# A nanobody against an addiction module antidote protein

Let's begin with the surface our binder covers. It belongs to an addiction module antidote protein from Methylobacteriaceae, and it is mostly helical, with loops at its margins and a mixture of nonpolar, polar and charged side chains.

Here is the target: MALETQPYDSAEHLKTPEHIAAYLDAVLEDNDPALLAHALGVIARARGMTQIAQDVGRSREQLYRTLSDKGNPQLDTLMGVLKSLGLRLSVHPVDVERSA

And here is the starting nanobody: QVQLVESGGGLVQAGGSLRLSCAASRRDDIFVAQAWFRQAPGKEREFVAKIILFFNVPTYGDSVKGRFTISRDNAEYLVYLQMDSLKPEDTAVYYCAARGFHGSPSDRRGYDYWGQGTQVTVSS

Modelled complex:
């Protein structure tokens, strides 16, 4: 499935790590790695791809490709991007009503 | 306090279409996602469709993929569920739900706001 996105008042909704976490939690419910990579790419572009690339020690071009619906970021890249956004991974039990 | 109101339910013959609408009592953009769920008699509540508002990305439950479309009217702050090729097994009460921003990460995994539901009945 090709993903189409439209920024939606993004400056207000992506200013804090809590807002970013809320959006990523909603994305993660779909259990779709391509969607997650794409979502991180959209967030990274909105927050500043250059700074995130510096934080994780990669080129902007590498991050653009890796954080797309066709990318598959390695774990260190994923964790580095999250850390640059002020986030860390955590796990929660799957809620049966939301695991569809 | 945010309230969600569904409309557009009713009786329709198999193969037909309906369009459900969900309106919020406040017109602000504090929702992370809006969704539709349904519950048929004697069954557990089932996820139907979700739209993650920042990304404007729809996702669907397996039983409705290709037949239902979730969309949002940004000018009117309405979320729609277009239901095509309806089958008798789509008969259920359909609920609009929304996820907001709130203080605990574990709390963000649930839907915070729910409508009262609208009945959809598909006759054969």
């Amino acid at each position: 499935m090709a993903l189409e996105t439209q920024p939606y008042d993004s400056a207000e909704h992506l200013k804090t790590p809590e807002h970013i976490a809320a959006y990523l939690d909603a994305v993660l419910e779909d259990n779709d790695p391509a969607l997650l990579a794409h979502a991180l790419g959209v967030i990274a572009r909105a927050r500043g791809m250059t700074q995130i690339a510096q934080d994780v020690g990669r080129s902007r071009e590498q991050l653009y490709r890796t954080l797309s619906d066709k990318g598959n970021p390695q774990l260190d890249t994923l964790m580095g991007v999250l850390k640059s956004l002020g986030l860390r991974l955590s796990v929660h039990p799957v809620d049966v009503e939301r695991s569809a | 306090q945010v309230q969600l109101v569904e409309s557009g339910g009713g009786l329709v013959q198999a193969g037909g279409s309906l369009r459900l609408s969900c309106a919020a009592s406040r017109r602000d953009d504090i929702f992370v996602a809006q969704a539709w769920f349904r519950q048929a008699p004697g069954k557990e509540r089932e996820f139907v469709a979700k739209i993650i508002l920042f990304f404007n990305v729809p996702t669907y439950g397996d039983s409705v993929k290709g037949r239902f479309t979730i969309s949002r009217d940004n000018a009117e702050y309405l979320v729609y569920l277009q239901m095509d090729s309806l089958k008798p097994e789509d008969t259920a009460v359909y609920y609009c739900a929304a996820r907001g921003f709130h203080g605990s990460p574990s709390d963000r995994r649930g839907y915070d706001y729910w409508g009262q539901g609208t009945q959809v009945t598909v006759s054969s």

Every structure and effect we discuss comes from a computed prediction of the interface, not from measurement. Residues are numbered sequentially along each chain, and the nanobody's binding loops are CDR1, CDR2 and CDR3. Each variant is made from, and compared with, the best design so far, which we call the template.

## Valine in place of Phe54

With valine in place of Phe54, in CDR2, predicted affinity stays about level, so the template is unchanged. The phenylalanine lies against target Ser10, Leu14, Tyr23 and Val42. The smaller valine keeps Leu14 and Tyr23 but trades the others for Tyr8 and His13. The binder also shifts, bringing its Val57 onto target Leu35, so gains may offset losses.

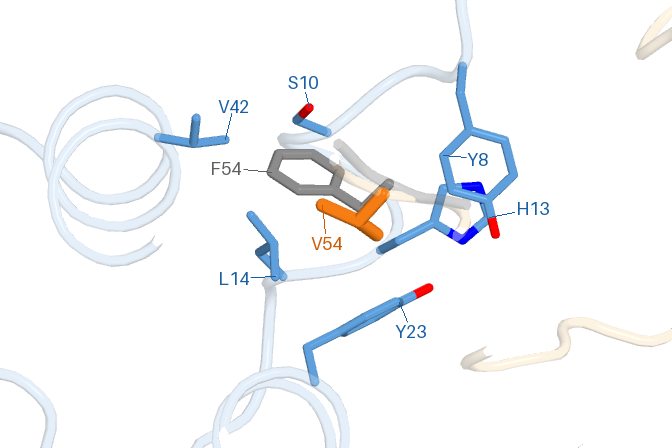
Valine in place of Phe54, with the old side chain gray, the new one orange, and target residues including Tyr8, Leu14 and Tyr23 blue. In every panel, a dashed line is a polar contact in that particular model; the text goes by what most predictions agree on, which may be fewer bonds.

## Glycine in place of Pro58, methionine in place of Phe101, leucine in place of Gly103

For predicted binding, these three mutations together are beneficial, and this variant becomes the template. Position 58, in CDR2, makes no stable contact either way. In CDR3, flexible Met101 covers the same target residues as the ring it replaces: His19, Ala22 and Tyr23. Leu103 adds a side chain that reaches target Glu18.

Elsewhere, binder Phe54 and Val57 pick up target His13 and Leu35 respectively, while binder Arg99 leaves target Ala26. The extra packing may explain the gain, but we cannot credit any one mutation.

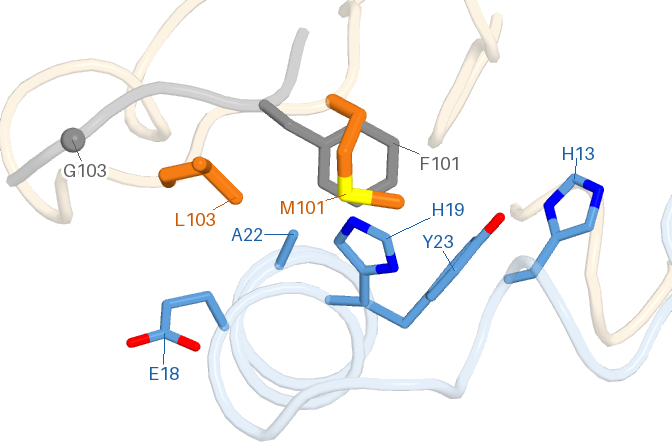
Methionine in place of Phe101 and leucine in place of Gly103, near target Glu18, His19, Ala22 and Tyr23.

## Leucine in place of Phe55

Leucine in place of Phe55 seems not to matter for modelled binding, and we keep the template. This CDR2 ring spans target Tyr23, Val27, Ala39, Val42 and Ile43, whereas leucine reaches only His38, Ala39 and Val42. Target Ala26 passes from binder Ile52 to Arg99, and binder Phe54 loses target His13. The contacts don't explain why reduced coverage costs so little.

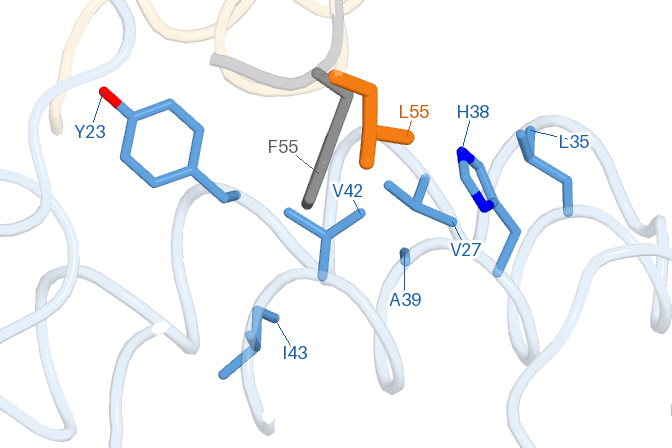
Leucine in place of Phe55, among target Tyr23, Val27, His38, Ala39, Val42 and Ile43.

## Leucine in place of Val32

The variant with leucine in place of Val32 is predicted to lose affinity, so valine stays. Both side chains rest on target Ala22 and Tyr23 from CDR1. Leucine adds target Ala26, and binder Leu103 gains target His19. So more contact need not mean a better design. Perhaps the longer side chain fits awkwardly against the helix, though the contacts don't show that.

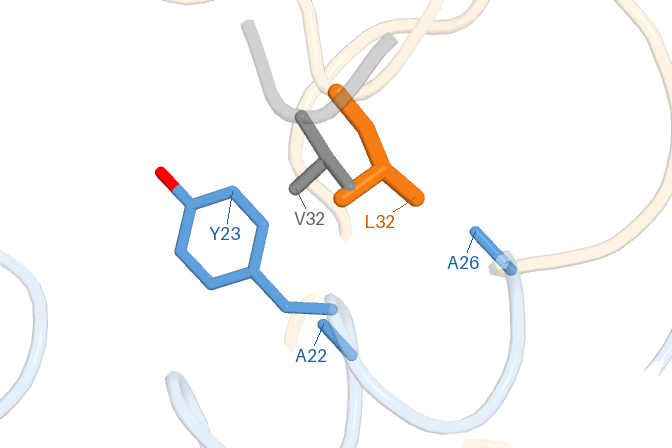
Leucine in place of Val32, facing target Ala22, Tyr23 and Ala26.

## Asparagine in place of Met101

With asparagine in place of Met101, computed affinity sinks below the template's, and we keep methionine. Asparagine touches target His19 and hydrogen-bonds to it, but gives up Ala22 and Tyr23. Its CDR3 neighbours loosen too: Leu103 comes off target Glu18, and Arg108 off target Ala21 and Ala22. A short polar amide apparently cannot replace the nonpolar packing that supports this loop.

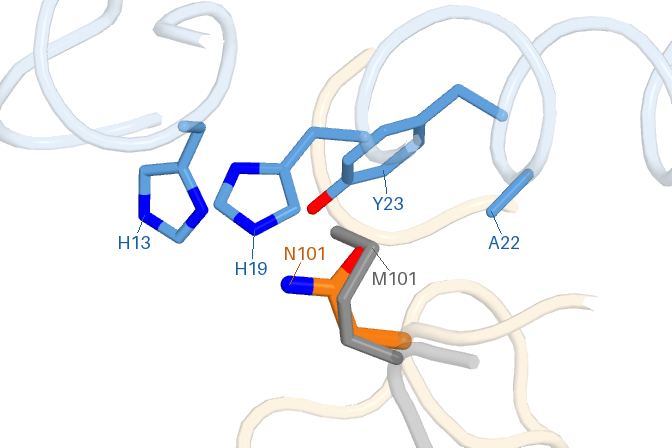
Asparagine in place of Met101, beside target His19, Ala22 and Tyr23.

## Glutamate in place of Arg99

For predicted binding, glutamate in place of Arg99 is harmful, and the template stands. The CDR3 arginine forms a salt bridge with target Glu29, so reversing its charge puts two negative groups close together. Attraction presumably becomes repulsion, and a new contact between binder Leu103 and target His19 does not make up for it.

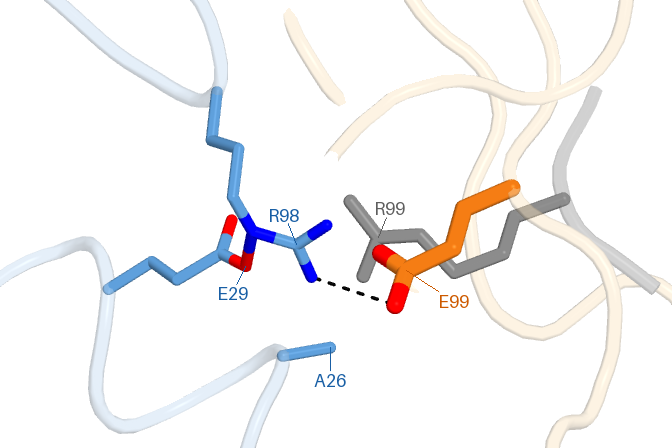
Glutamate in place of Arg99, with target Ala26, Glu29 and Arg98.

## Valine in place of Phe54, on the current template

Here, valine in place of Phe54 seems to help modelled binding, and we carry it forward. In this template, the ring touches target Tyr8, Asp9, His13, Leu14, Tyr23 and Val42. Valine settles on Ser10, Leu14 and Tyr23, and the backbone of binder Phe55 gains a hydrogen bond to target His38.

A compact side chain may let CDR2 seat better. Remember that this same mutation is neutral in the starting design, so its value depends on the rest of the binder.

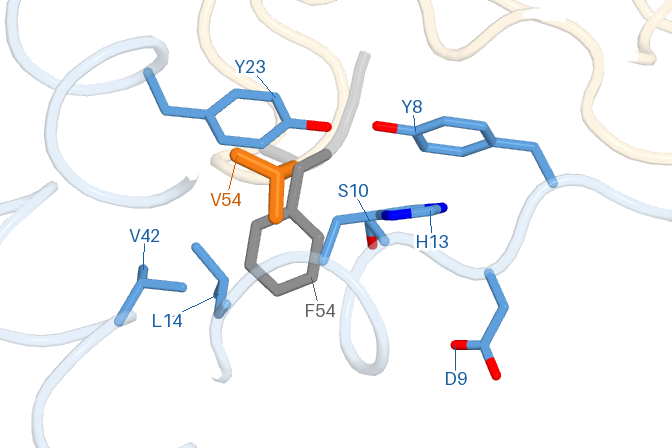
Valine in place of Phe54, near target Tyr8, Ser10, His13, Leu14 and Tyr23.

## Isoleucine in place of Val57

The variant with isoleucine in place of Val57 gains predicted affinity and becomes the template. From CDR2, valine touches only target Leu35. Isoleucine, one carbon larger, also reaches Val27 and His38, while binder Phe55 picks up target Leu14. The likely benefit is fuller coverage of a mostly nonpolar patch by a side chain with the same kind of branching.

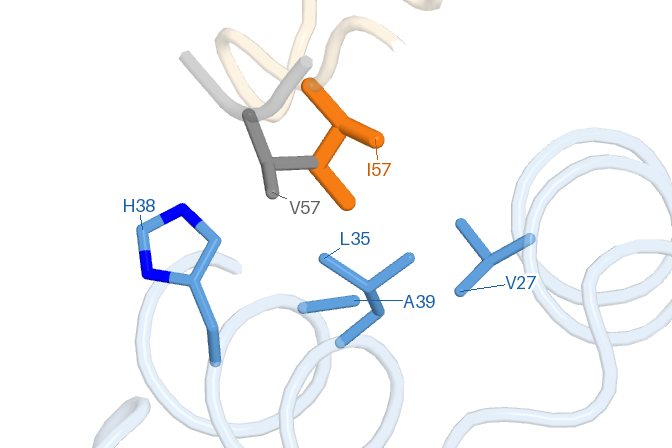
Isoleucine in place of Val57, alongside target Val27, Leu35, His38 and Ala39.

## Glycine in place of Arg109

With glycine in place of Arg109, expected affinity stays roughly level, and the template keeps arginine. This CDR3 side chain hydrogen-bonds to the backbone of target Pro93, while glycine only grazes target Glu29 and Arg98. That bond appears to add little, perhaps because water can satisfy the same groups.

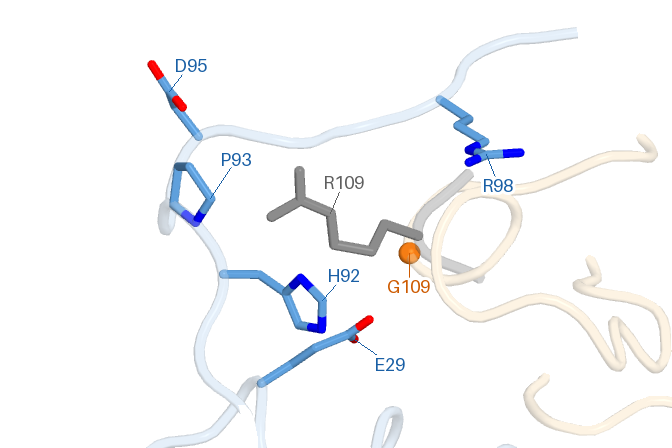
Glycine in place of Arg109, with target Glu29, Pro93 and Arg98.

## Leucine in place of Phe55, on the current template

For computed binding, leucine in place of Phe55 is now harmful, so the ring stays. Leucine holds on to target Leu14, Tyr23, Val42 and Ile43, but loses Val27, Ala39 and the hydrogen bond to His38.

The binder moves as well. Its Ile52, Ile57 and Tyr77 gain target Tyr23, Ala39 and Thr5 respectively, but Ile57 leaves target Val27, and the Val54 backbone loses a hydrogen bond to target Ser10. Since the earlier template tolerates leucine, we might infer that the remodelled loop depends more on the ring.

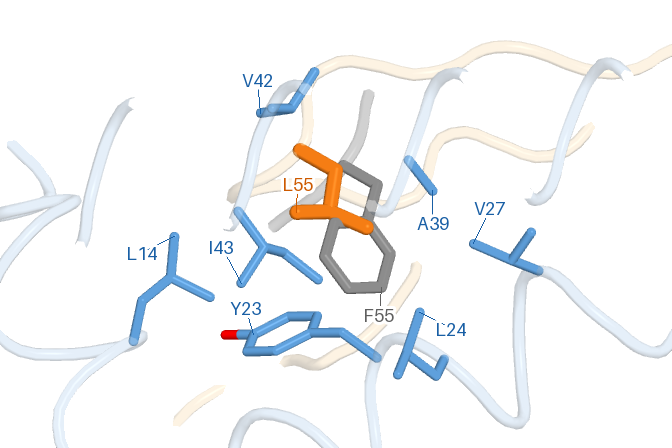
Leucine in place of Phe55, among target Leu14, Tyr23, Val27, Ala39, Val42 and Ile43.

## Proline in place of Ile52, methionine in place of Leu103, serine in place of Gly110

This combination seems to hurt predicted binding severely, and we discard it. In the template, Ile52 in CDR2 sits on target Ala26 and Val27. In CDR3, Leu103 meets target Glu18, and Gly110 has no consistent partner. The variant cannot be placed reliably on the target, so we have no new contacts to read. Proline restricts the backbone and might distort CDR2, but any of the three could contribute.

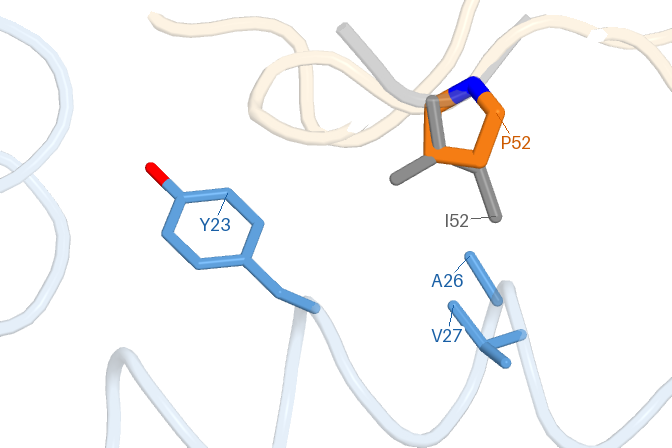
Proline in place of Ile52, shown with target Tyr23, Ala26 and Val27.

## Proline in place of Leu53

The variant with proline in place of Leu53 is predicted to keep its affinity, and the template is unchanged. Leucine merely brushes target Tyr8, and proline makes no lasting contact, although binder Phe37 gains target Arg98. CDR2 can apparently accept proline here, where the side chain does little at the interface.

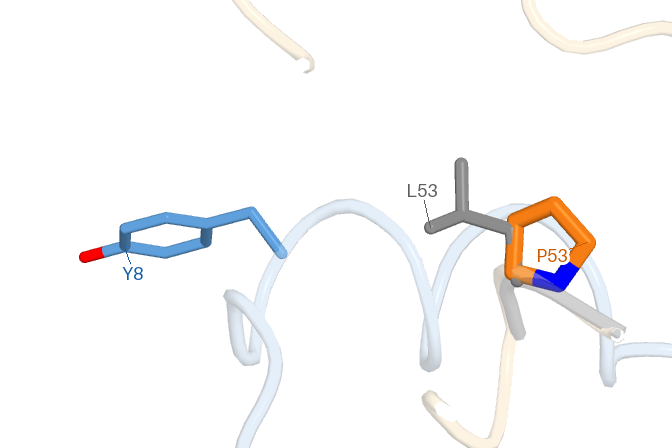
Proline in place of Leu53, near target Tyr8.

## Proline in place of Ile52, histidine in place of Phe55, glutamine in place of Gly110

This variant's predicted affinity sinks far below the template's, and we keep none of it. Gly110 has no regular contact to lose, but Ile52 covers target Ala26 and Val27, and Phe55 spans the adjoining nonpolar patch, which may suit polar histidine poorly. The modelled placement is too uncertain to interpret. Both variants containing Pro52 fare badly, yet both also change position 110, so proline remains only a suspect.

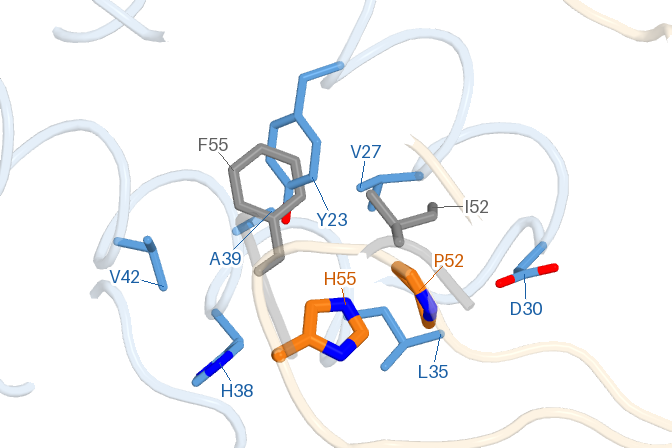
Histidine in place of Phe55 and proline in place of Ile52, with target Tyr23, Val27, His38 and Val42.

## Serine in place of Asp29

For modelled binding, serine in place of Asp29 is inconsequential, and we leave the template alone. This CDR1 aspartate hydrogen-bonds to target Tyr8 in the starting design, but has no persistent contact in the template. Neither does serine, so there seems little to gain or lose.

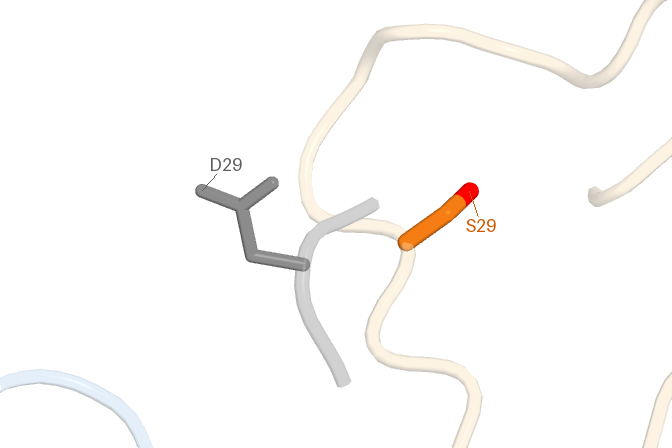
Serine in place of Asp29, with the old binder laid onto the new pose and no target residue close enough to draw.

## Leucine in place of Ile52

Leucine in place of Ile52 seems to hurt predicted binding greatly, so isoleucine stays. These side chains are isomers, and both touch target Ala26 and Val27. The losses appear along the rest of CDR2: Val54 stops packing against target Ser10, Phe55 against target Leu14, and Ile57 against target Val27. Isoleucine branches closer to the backbone, and that shape may brace the whole loop.

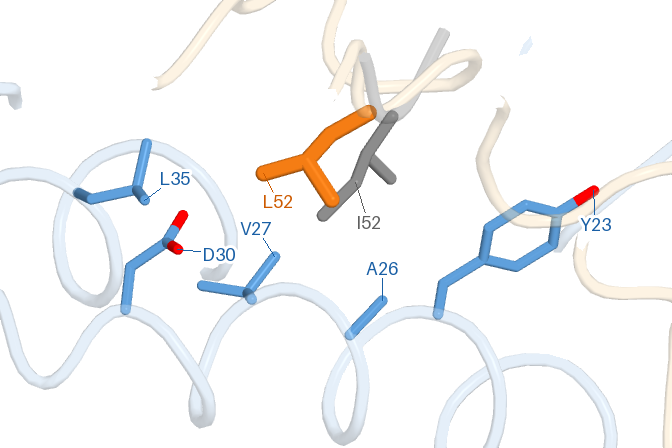
Leucine in place of Ile52, facing target Tyr23, Ala26, Val27, Asp30 and Leu35.

## Glutamate in place of Lys50, tyrosine in place of Leu53, leucine in place of Val54

This CDR2 variant loses a great deal of predicted affinity, and we set it aside. Lys50 forms salt bridges with target Glu29 and Asp30 and hydrogen-bonds to the backbone of Ala26. Glutamate gives all that up and only skims target Arg98. Tyr53 leans on target Tyr8, while Leu54 keeps target Ser10, Leu14 and Tyr23 but loses Tyr8, His13 and the hydrogen bond to Ser10.

The binder shifts, and its Arg99 leaves target Glu29 and comes near the similarly charged target Arg98. Its Phe55 loses target Leu14, and its Leu103 gains target His19. Charge reversal is a plausible main cause, though no variant tests it alone at position 50.

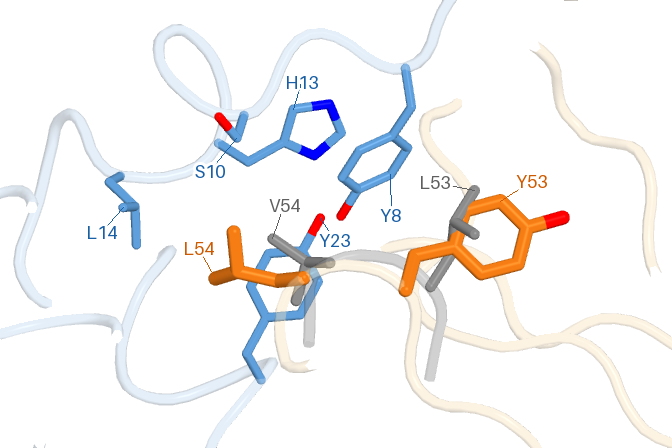
Leucine in place of Val54 and tyrosine in place of Leu53, near target Tyr8, Ser10, His13, Leu14 and Tyr23.

## What this target wants from a binder

The best design overall is the template we reach with isoleucine in place of Val57. It also carries Val54, Gly58, Met101 and Leu103. Its interface is modelled with confidence, and its predicted binding is far better than the starting nanobody's.

Here is its sequence: QVQLVESGGGLVQAGGSLRLSCAASRRDDIFVAQAWFRQAPGKEREFVAKIILVFNIGTYGDSVKGRFTISRDNAEYLVYLQMDSLKPEDTAVYYCAARGMHLSPSDRRGYDYWGQGTQVTVSS

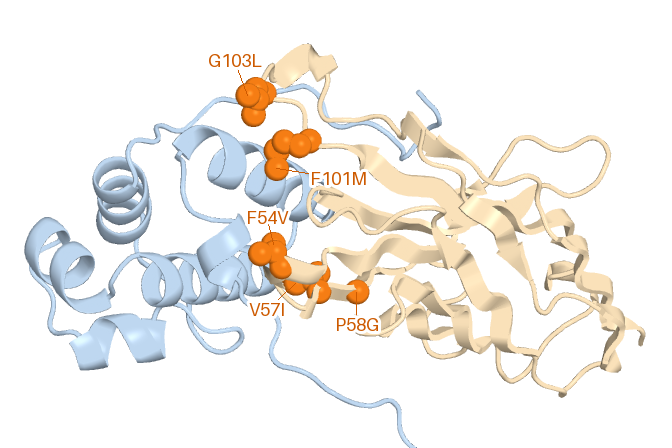
The whole final complex, with the target pale blue, the binder pale orange, and side chains that differ from the start as orange spheres.

First, the predictions favor a closely fitted, nonpolar CDR2. That means isoleucine at 52 against target Ala26 and Val27, compact valine at 54 by target Ser10 and Leu14, phenylalanine at 55 across target Tyr23, Val27, Val42 and Ile43, and isoleucine at 57 by target Leu35. The preferences at 54 and 55 emerge only once other mutations are present.

Second, they favor positive charge opposite target Glu29 and Asp30, supplied by binder Lys50 and Arg99, with the direct evidence coming from position 99. Third, they favor nonpolar cover for target Ala22 and Tyr23, from binder Val32 and Met101, with Leu103 alongside.

Binder positions 29, 53 and 109 tolerate the single mutations tried. What the predictions would have us avoid is leucine at 32 or 52, leucine at 55 in the remodelled loop, the combinations containing proline at 52, a short polar side chain at 101, and negative charge facing the target's acidic pair.